Researcher: The target is a protein from Rhizobium leguminosarum bv. viciae strain 3841: MITTLRLQASAILLGGLFAGSVLQADALAQEGPGQGYAKIASGAYSVVAEVRAKPGKEAELRAVTLPLIDLVRSDPANLVYFLQENRETPGHFIFYEIFANEADFEAHNAMPYVKEWFAKLPELADGGVKVMRMQILAPAGD

The starting minibinder is: QKLTEEEIDQYYQAFMNLLKKWKKRHDDGDGNYYLPFDPDDPDDADAIWAMFLYYLRDVLAKQ

Folding the sequences together gives this model.
Amino acid sequence: MITTLRLQASAILLGGLFAGSVLQADALAQEGPGQGYAKIASGAYSVVAEVRAKPGKEAELRAVTLPLIDLVRSDPANLVYFLQENRETPGHFIFYEIFANEADFEAHNAMPYVKEWFAKLPELADGGVKVMRMQILAPAGD
Amino acid sequence: QKLTEEEIDQYYQAFMNLLKKWKKRHDDGDGNYYLPFDPDDPDDADAIWAMFLYYLRDVLAKQ
Repeated sequence: MITTLRLQASAILLGGLFAGSVLQADALAQEGPGQGYAKIASGAYSVVAEVRAKPGKEAELRAVTLPLIDLVRSDPANLVYFLQENRETPGHFIFYEIFANEADFEAHNAMPYVKEWFAKLPELADGGVKVMRMQILAPAGD
Repeated sequence: QKLTEEEIDQYYQAFMNLLKKWKKRHDDGDGNYYLPFDPDDPDDADAIWAMFLYYLRDVLAKQ
């Protein structure tokens, strides 16, 4: 039993499966490790967006921004949405977003609740939102 | 503290200049500030006005 488990762990590393119990290995085998990467084609329209709170507005900007998470993720055009706050700089937010194409990104930002969030920035943010438009690259040798 | 029409127009012009400066930062192609508003689109009029009211509240709080 111990020898079989040790060999099975080695086989898991070679097969990319079985990081844990047999039930978890079955779930991973159905979609495999990194199944989120397989769902996003290379060349998908990725966005990195940045906003910075004014001094003293960090908590308020966070409070008005957090509700976007569920709203954006409920949009079928949005494939990935991570709202991130810099661990060392309260009020410094990065949005990591993926859409199938640029038109989907632009249409999403035309939604009323997104425009309402943007409308609050003159009071809450230092400057506006910086957007970098990114391409998802494939691993070397693809 | 009710503002005169002239004072509101002056603040609105300052606000529109801010938006123009944000748009000007895109002229080197790096997309520095993104806005989903078009001041000339009637469908954005309510959003632009709401944004101005937030701007105005911030400016008045600092007097």

Modeller: Every structure and outcome here is a computed prediction, not a measurement.

Researcher: The first round changes binder leucine 35 to isoleucine, at a loop position that grazes target Phe118. How would binding shift?

Modeller: It is predicted to weaken greatly. Ile35 makes no steady contact, and binder Tyr34, Ala47 and Tyr54 each lose some packing. Branching near the backbone may distort the loop.

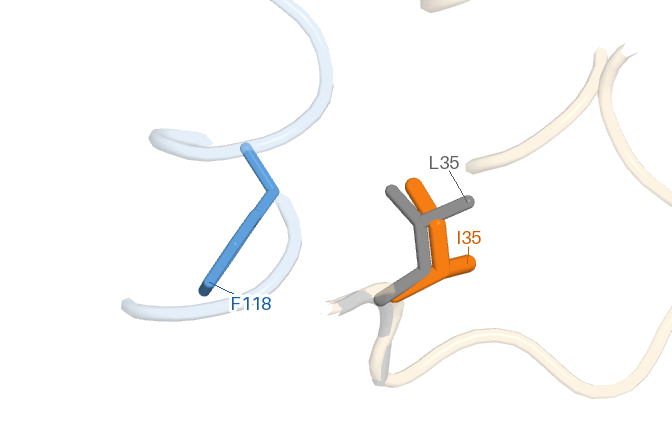
Leucine 35 to isoleucine beside target Phe118, with the old side chain gray, the new one orange and the target blue. Each close-up shows one of several predicted models, with close polar atoms joined by dashes; the discussion ignores those that don't recur across predictions.

Researcher: Binder Asn32 brushes target Val129, Lys130 and Val131, while binder Phe37 rests against target Lys115, Phe118 and Ala119. How does asparagine 32 to tyrosine with phenylalanine 37 to methionine fare?

Modeller: It fares better in the predictions and becomes the parent, the design that subsequent substitutions build on. Tyr32 forms a backbone hydrogen bond with target Val131, and Met37 keeps phenylalanine's partners. Binder Leu35 settles against target Phe118, though binder Tyr34 and Ala47 lose some packing. Better pairing with the target's strand may help, but neither substitution is tested alone.

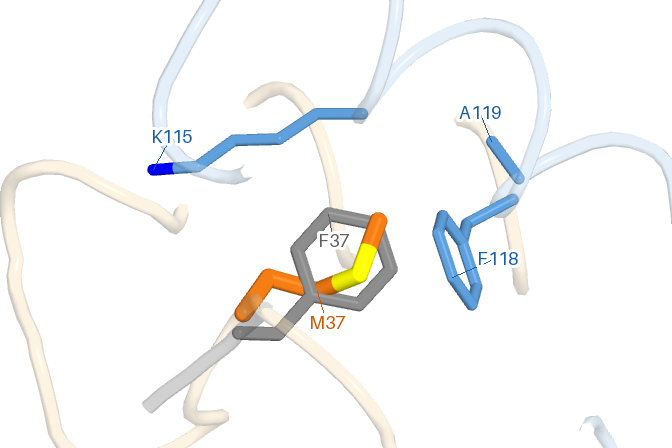
Phenylalanine 37 to methionine beside target Lys115, Phe118 and Ala119.

Researcher: Met51, in the binder's second helix, lies against target Ala119 and Pro122. Does methionine 51 to valine bind better or worse than the parent?

Modeller: Worse; predicted binding drops. The pose shifts, putting Val51 against target Lys115, Phe118 and Ala119. New contacts appear elsewhere, but binder Tyr32 loses its backbone bond. Methionine's reach probably helps position the helix.

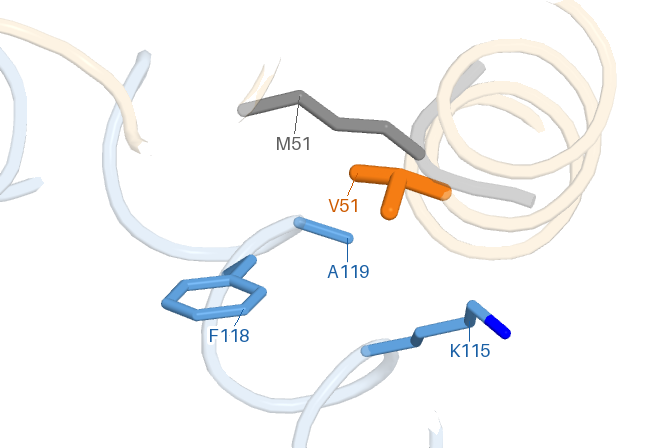
Methionine 51 to valine beside target Lys115, Phe118 and Ala119.

Researcher: Binder Tyr34 nestles among target Phe105, Asn109, Phe118 and Val131, hydrogen bonding to Glu106 and the Val129 backbone. Binder Pro36 touches target Asn109 and Phe118. What happens with tyrosine 34 to threonine plus proline 36 to leucine?

Modeller: Predicted binding deteriorates sharply, with no reliable pose. Losing either the aromatic ring or proline's rigidity could be responsible.

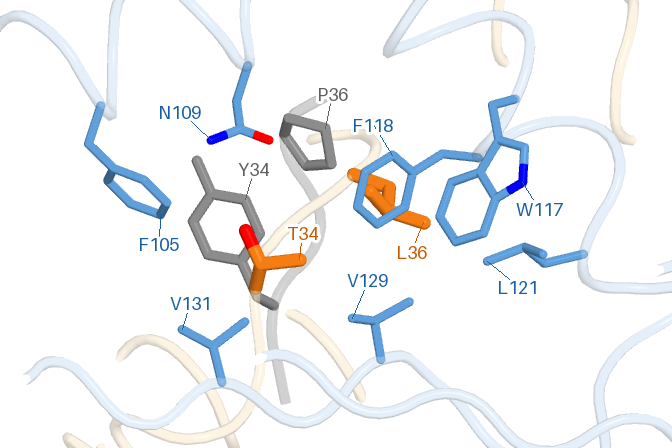
Tyrosine 34 to threonine and proline 36 to leucine near target Phe105, Asn109, Phe118 and Val131.

Researcher: Trp22, in the binder's first helix, covers target Leu121, Pro122, Gly127 and Gly128. Would tryptophan 22 to phenylalanine with proline 36 to tyrosine mature affinity?

Modeller: No, computed affinity erodes badly, and the binder's placement is uncertain. A smaller ring may cover less surface, or tyrosine may disrupt the loop; the effects cannot be separated.

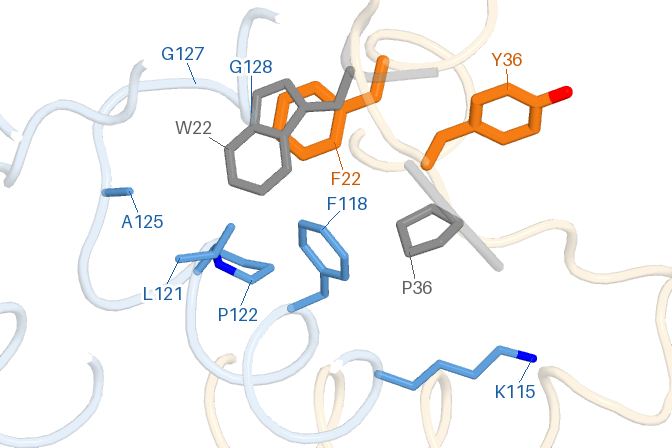
Tryptophan 22 to phenylalanine and proline 36 to tyrosine near target Lys115, Phe118, Pro122 and Gly127.

Researcher: Binder Asp58 forms a salt bridge with target Lys54 and touches target Glu123. Is aspartate 58 to glutamine a gain-of-binding substitution?

Modeller: No, a large loss is predicted, without a dependable pose. Neutral glutamine cannot form that salt bridge, which suggests the charge matters.

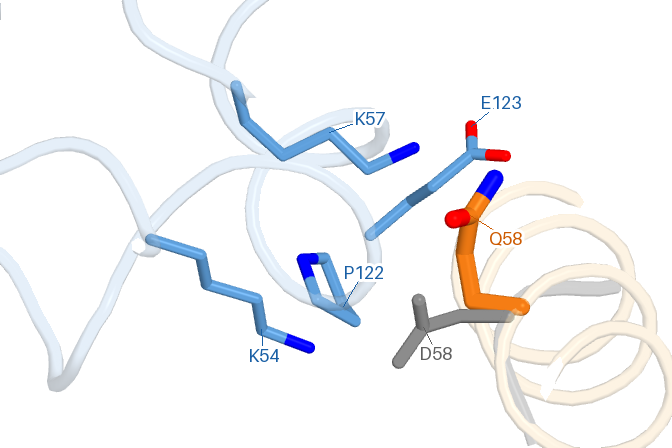
Aspartate 58 to glutamine near target Lys54, Lys57, Pro122 and Glu123.

Researcher: How would binding shift with methionine 51 to tryptophan, at the binder's contact with target Ala119 and Pro122?

Modeller: It is expected to weaken severely, and no convincing complex emerges. The rigid indole is probably too bulky for a space that suits a flexible chain.

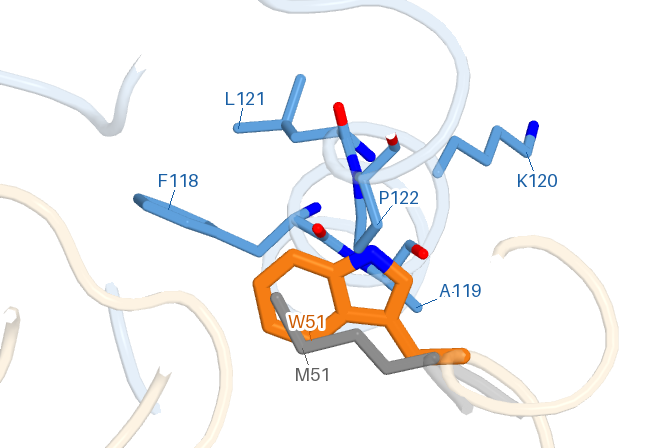
Methionine 51 to tryptophan near target Phe118, Ala119 and Pro122.

Researcher: Binder Tyr32 pairs with target Val131, and binder Pro36 meets target Asn109 and Phe118. How does tyrosine 32 to asparagine with proline 36 to methionine fare?

Modeller: Far worse in the predictions, with no trustworthy pose. The starting design docks with Asn32, so the proline's loss is the likelier cause, though this round does not isolate it.

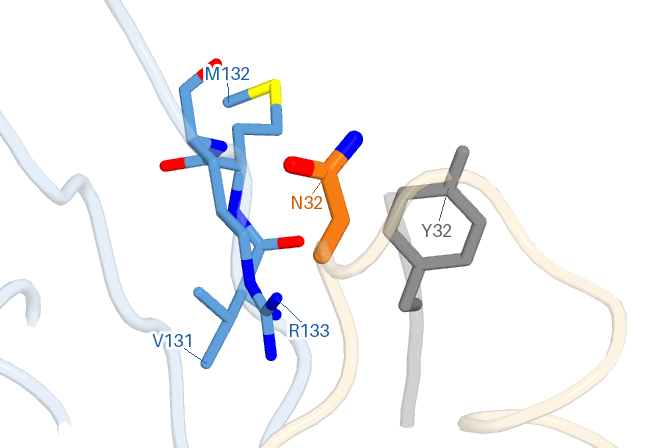
Tyrosine 32 to asparagine near target Val131, Met132 and Arg133.

Researcher: Binder Asp28 has no stable contact, while binder Met51 meets target Ala119 and Pro122. Is aspartate 28 to alanine with methionine 51 to leucine better or worse?

Modeller: Much worse; modelled binding drops and the pose is unresolved. Branched leucine may fit poorly, or Asp28 may support the binder's own loop.

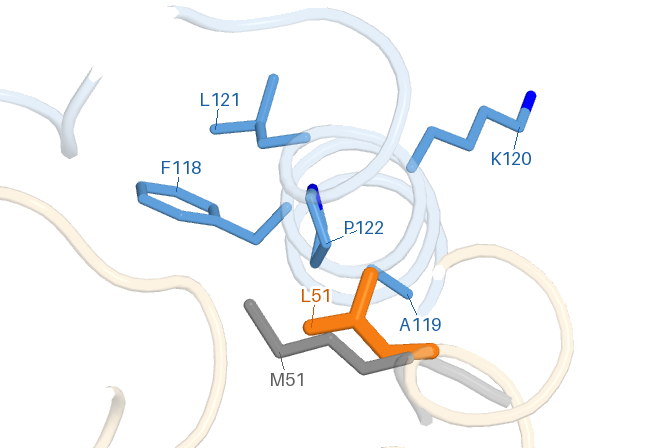
Methionine 51 to leucine near target Phe118, Ala119 and Pro122.

Researcher: What happens with tryptophan 22 to isoleucine, removing the binder's ring from target Leu121, Pro122, Gly127 and Gly128?

Modeller: Predicted binding deteriorates. Ile22 makes no lasting contact and binder Leu35 leaves target Phe118, although binder Tyr32 and Arg57 gain packing. Glycines expose backbone that a broad ring can lie against, and isoleucine probably cannot reach it.

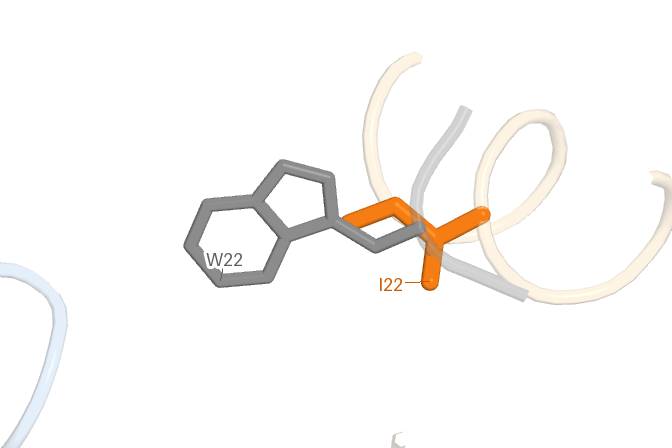
Tryptophan 22 to isoleucine, with no target residue close enough to draw.

Researcher: Would proline 36 to serine alone, where the binder meets target Asn109 and Phe118, mature affinity?

Modeller: No, computed affinity falls steeply, leaving no reliable pose. This isolates the proline, whose ring probably both shapes the loop and supplies a nonpolar surface. Flexible, polar serine offers neither.

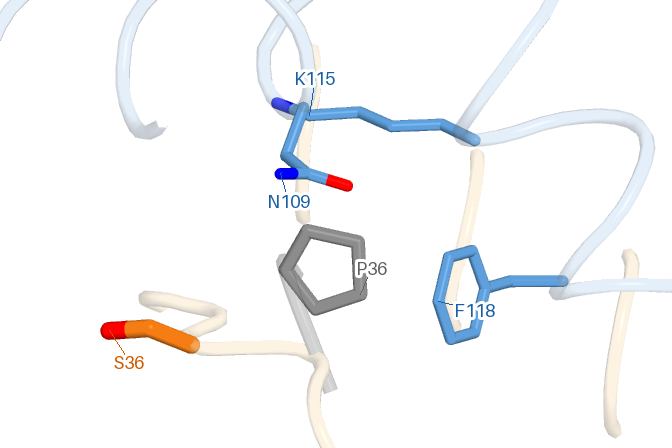
Proline 36 to serine near target Asn109, Lys115 and Phe118.

Researcher: Binder Arg57 makes a salt bridge with target Glu123. Does arginine 57 to lysine gain binding?

Modeller: Yes, the predicted gain is large, and this becomes the parent. Binder Lys57 keeps the bridge and also packs against target Glu123, while binder Arg25 gains a salt bridge with target Asp126. The slimmer lysine may let the helices seat more snugly without sacrificing charge.

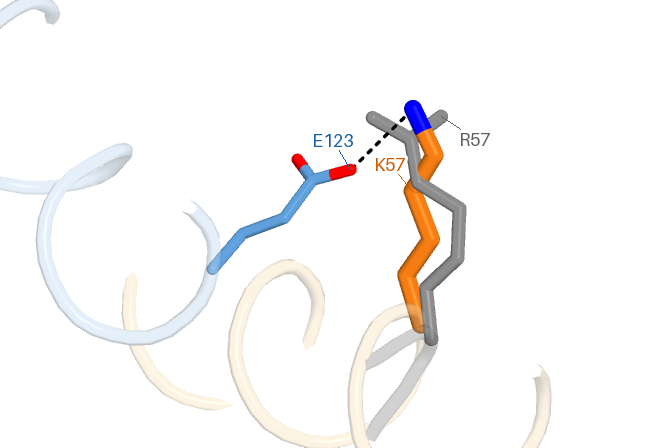
Arginine 57 to lysine beside target Glu123.

Researcher: Binder Tyr55 leans on target Pro122, and binder Asp58 pairs with target Lys54. How would binding shift with tyrosine 55 to glutamate plus aspartate 58 to proline?

Modeller: It is predicted to weaken drastically, with no credible placement. Together they remove an aromatic contact and a charge pair, and proline may break the helix. Any of these could contribute.

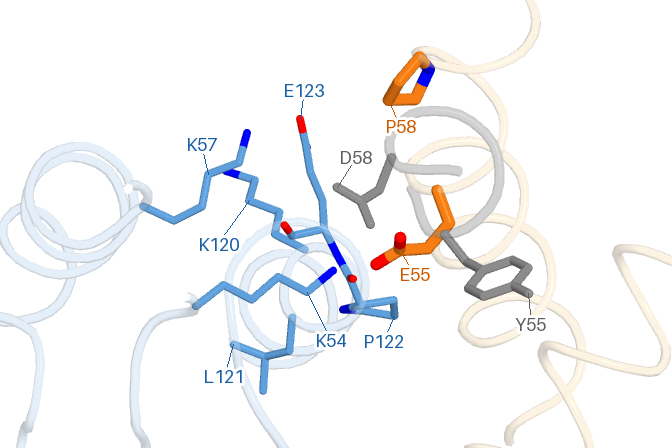
Tyrosine 55 to glutamate and aspartate 58 to proline near target Lys54, Pro122 and Glu123.

Researcher: Binder Arg25 holds target Asp126 by both side chain and backbone, and binder Asp30 bridges to target Lys130. How does arginine 25 to lysine with aspartate 30 to lysine fare?

Modeller: Far worse as modelled, and the pose is uncertain. Lys30 may repel target Lys130, while Lys25 may not reproduce arginine's hydrogen bonding. Neither can be blamed alone.

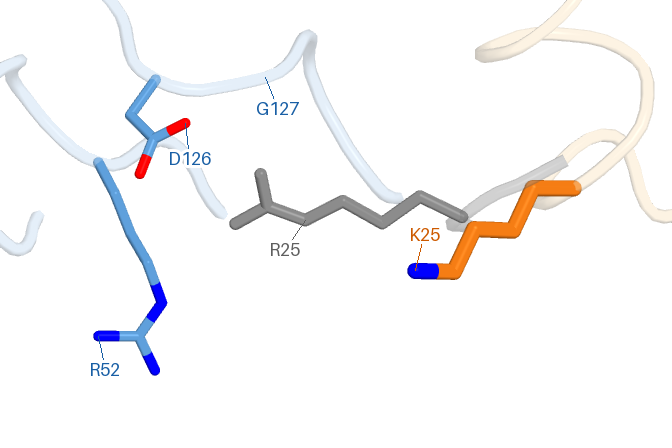
Arginine 25 to lysine near target Arg52, Asp126 and Gly127.

Researcher: Besides its backbone bond, binder Tyr32 now lies against target Val131 and Arg133, while binder Lys57 pairs with target Glu123. Is tyrosine 32 to threonine with lysine 57 to methionine better or worse?

Modeller: Much worse for predicted binding. Thr32 only skims the target's strand, and Met57 hardly reaches target Glu123. Binder Tyr33 gains a contact, but binder Arg25, His26 and Leu35 lose contacts. The missing ring, the missing charge or both may be responsible.

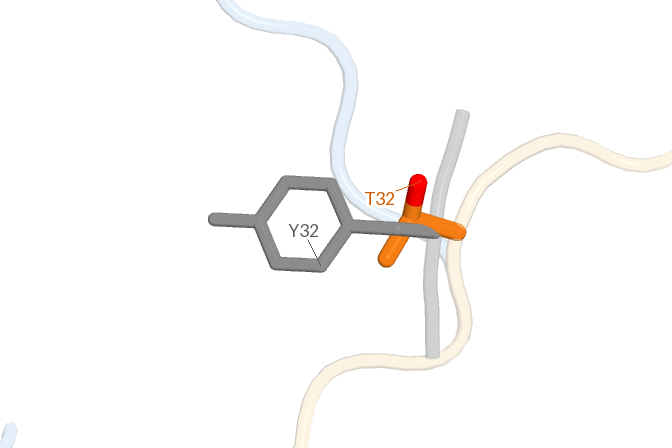
Tyrosine 32 to threonine, with no target residue near enough to show.

Researcher: Binder Asp28 still lacks a steady partner, and binder Leu35 rests on target Phe118. What happens with aspartate 28 to leucine plus leucine 35 to phenylalanine?

Modeller: Computed binding deteriorates greatly. Phe35 only grazes target Phe118, and binder Trp22, Arg25 and His26 lose contacts. Alongside the isoleucine result, this suggests position 35 needs leucine's shape, although Leu28 may contribute.

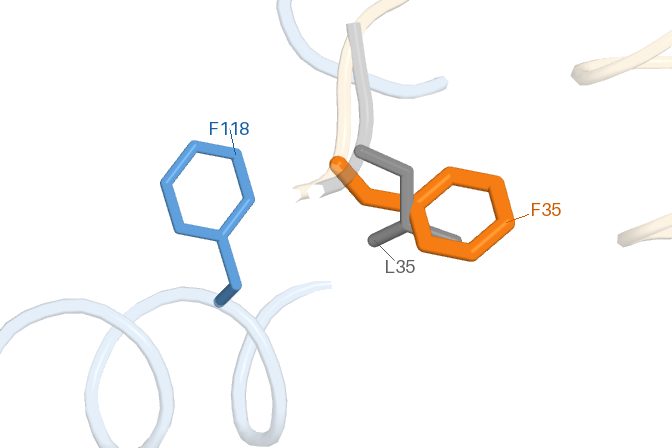
Leucine 35 to phenylalanine beside target Phe118.

Researcher: Would arginine 25 to alanine, at the binder's contact with target Asp126, mature affinity?

Modeller: No, predicted affinity erodes. Ala25 has no stable contact, and binder Tyr32 loses its packing against target Val131 and Arg133. Arginine's length and charge probably tether this edge of the interface.

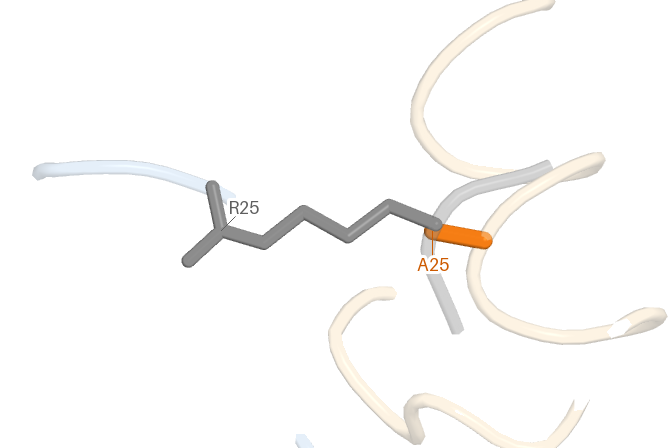
Arginine 25 to alanine, with no target residue within drawing range.

Researcher: Binder Gly31 lightly touches target Lys130, Val131 and Met132. Is glycine 31 to serine a gain-of-binding substitution?

Modeller: No, the predicted loss is large. Ser31 holds no steady contact. Binder Tyr32 and Tyr34 gain contacts, but binder Arg25 and Asp30 lose their salt bridges and binder His26 leaves target Lys130. The loop may need a backbone turn that glycine adopts most easily.

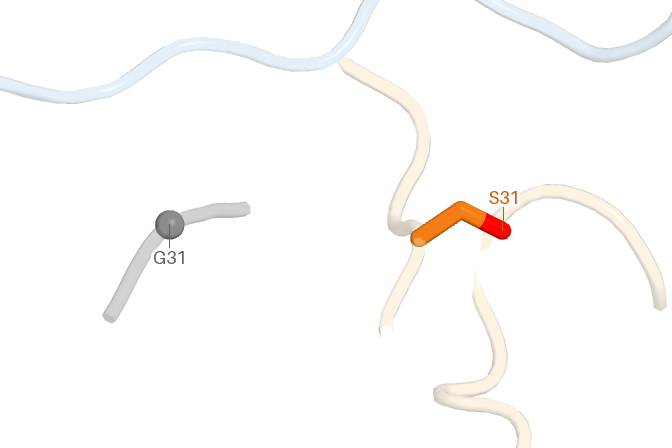
Glycine 31 to serine, with no target residue close enough to show.

Researcher: Binder Pro36 sits against target Asn109 and Phe118, and binder Asp58 against target Lys54 and Glu123. How would binding shift with proline 36 to isoleucine plus aspartate 58 to tyrosine?

Modeller: It is expected to weaken sharply, with no dependable pose. Both positions suffer when substituted alone, so a looser loop and a lost charge plausibly both contribute.

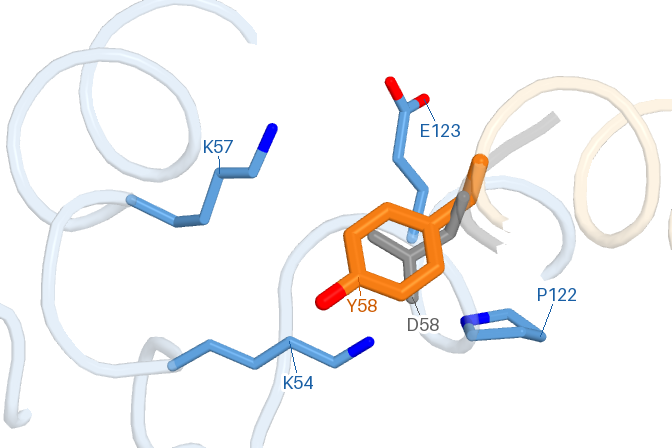
Aspartate 58 to tyrosine near target Lys54, Lys57, Pro122 and Glu123.

Researcher: Which design is best overall?

Modeller: The one carrying asparagine 32 to tyrosine, phenylalanine 37 to methionine and arginine 57 to lysine. It has a confidently modelled interface and is predicted to bind far better than the start: QKLTEEEIDQYYQAFMNLLKKWKKRHDDGDGYYYLPMDPDDPDDADAIWAMFLYYLKDVLAKQ

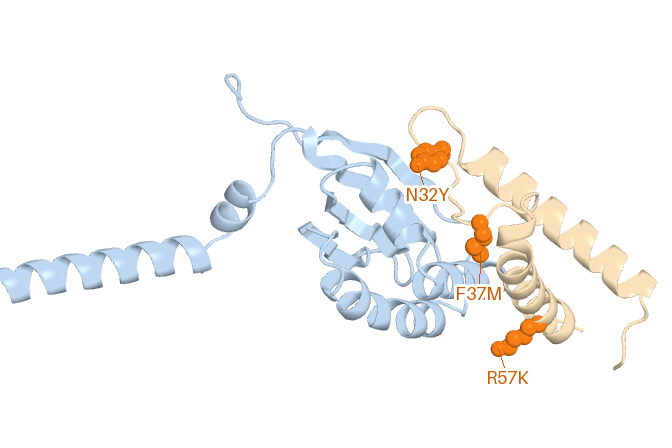
The final complex, with the target pale blue, the binder pale orange and side chains that differ from the start as orange spheres.

Researcher: What does this target want from a binder?

Modeller: The predictions favor a precisely shaped binder loop. Its Tyr32 and Tyr34 pair backbones with target Val131 and Val129, its Tyr34, Leu35, Pro36 and Met37 gather around target Phe118, and its Gly31 probably permits the turn. On the binder's helices, they favor broad Trp22 and flexible Met51 beside target Pro122.

Around that core, they favor complementary charges: binder Arg25, Lys57 and Asp58 facing target Asp126, Glu123 and Lys54, respectively, and, less certainly, binder Asp30 facing target Lys130.

In the binder, they argue against replacing Gly31 or Pro36, reshaping Leu35, shrinking Trp22, making position 51 shorter or bulkier, or removing the charge at 25 or 58.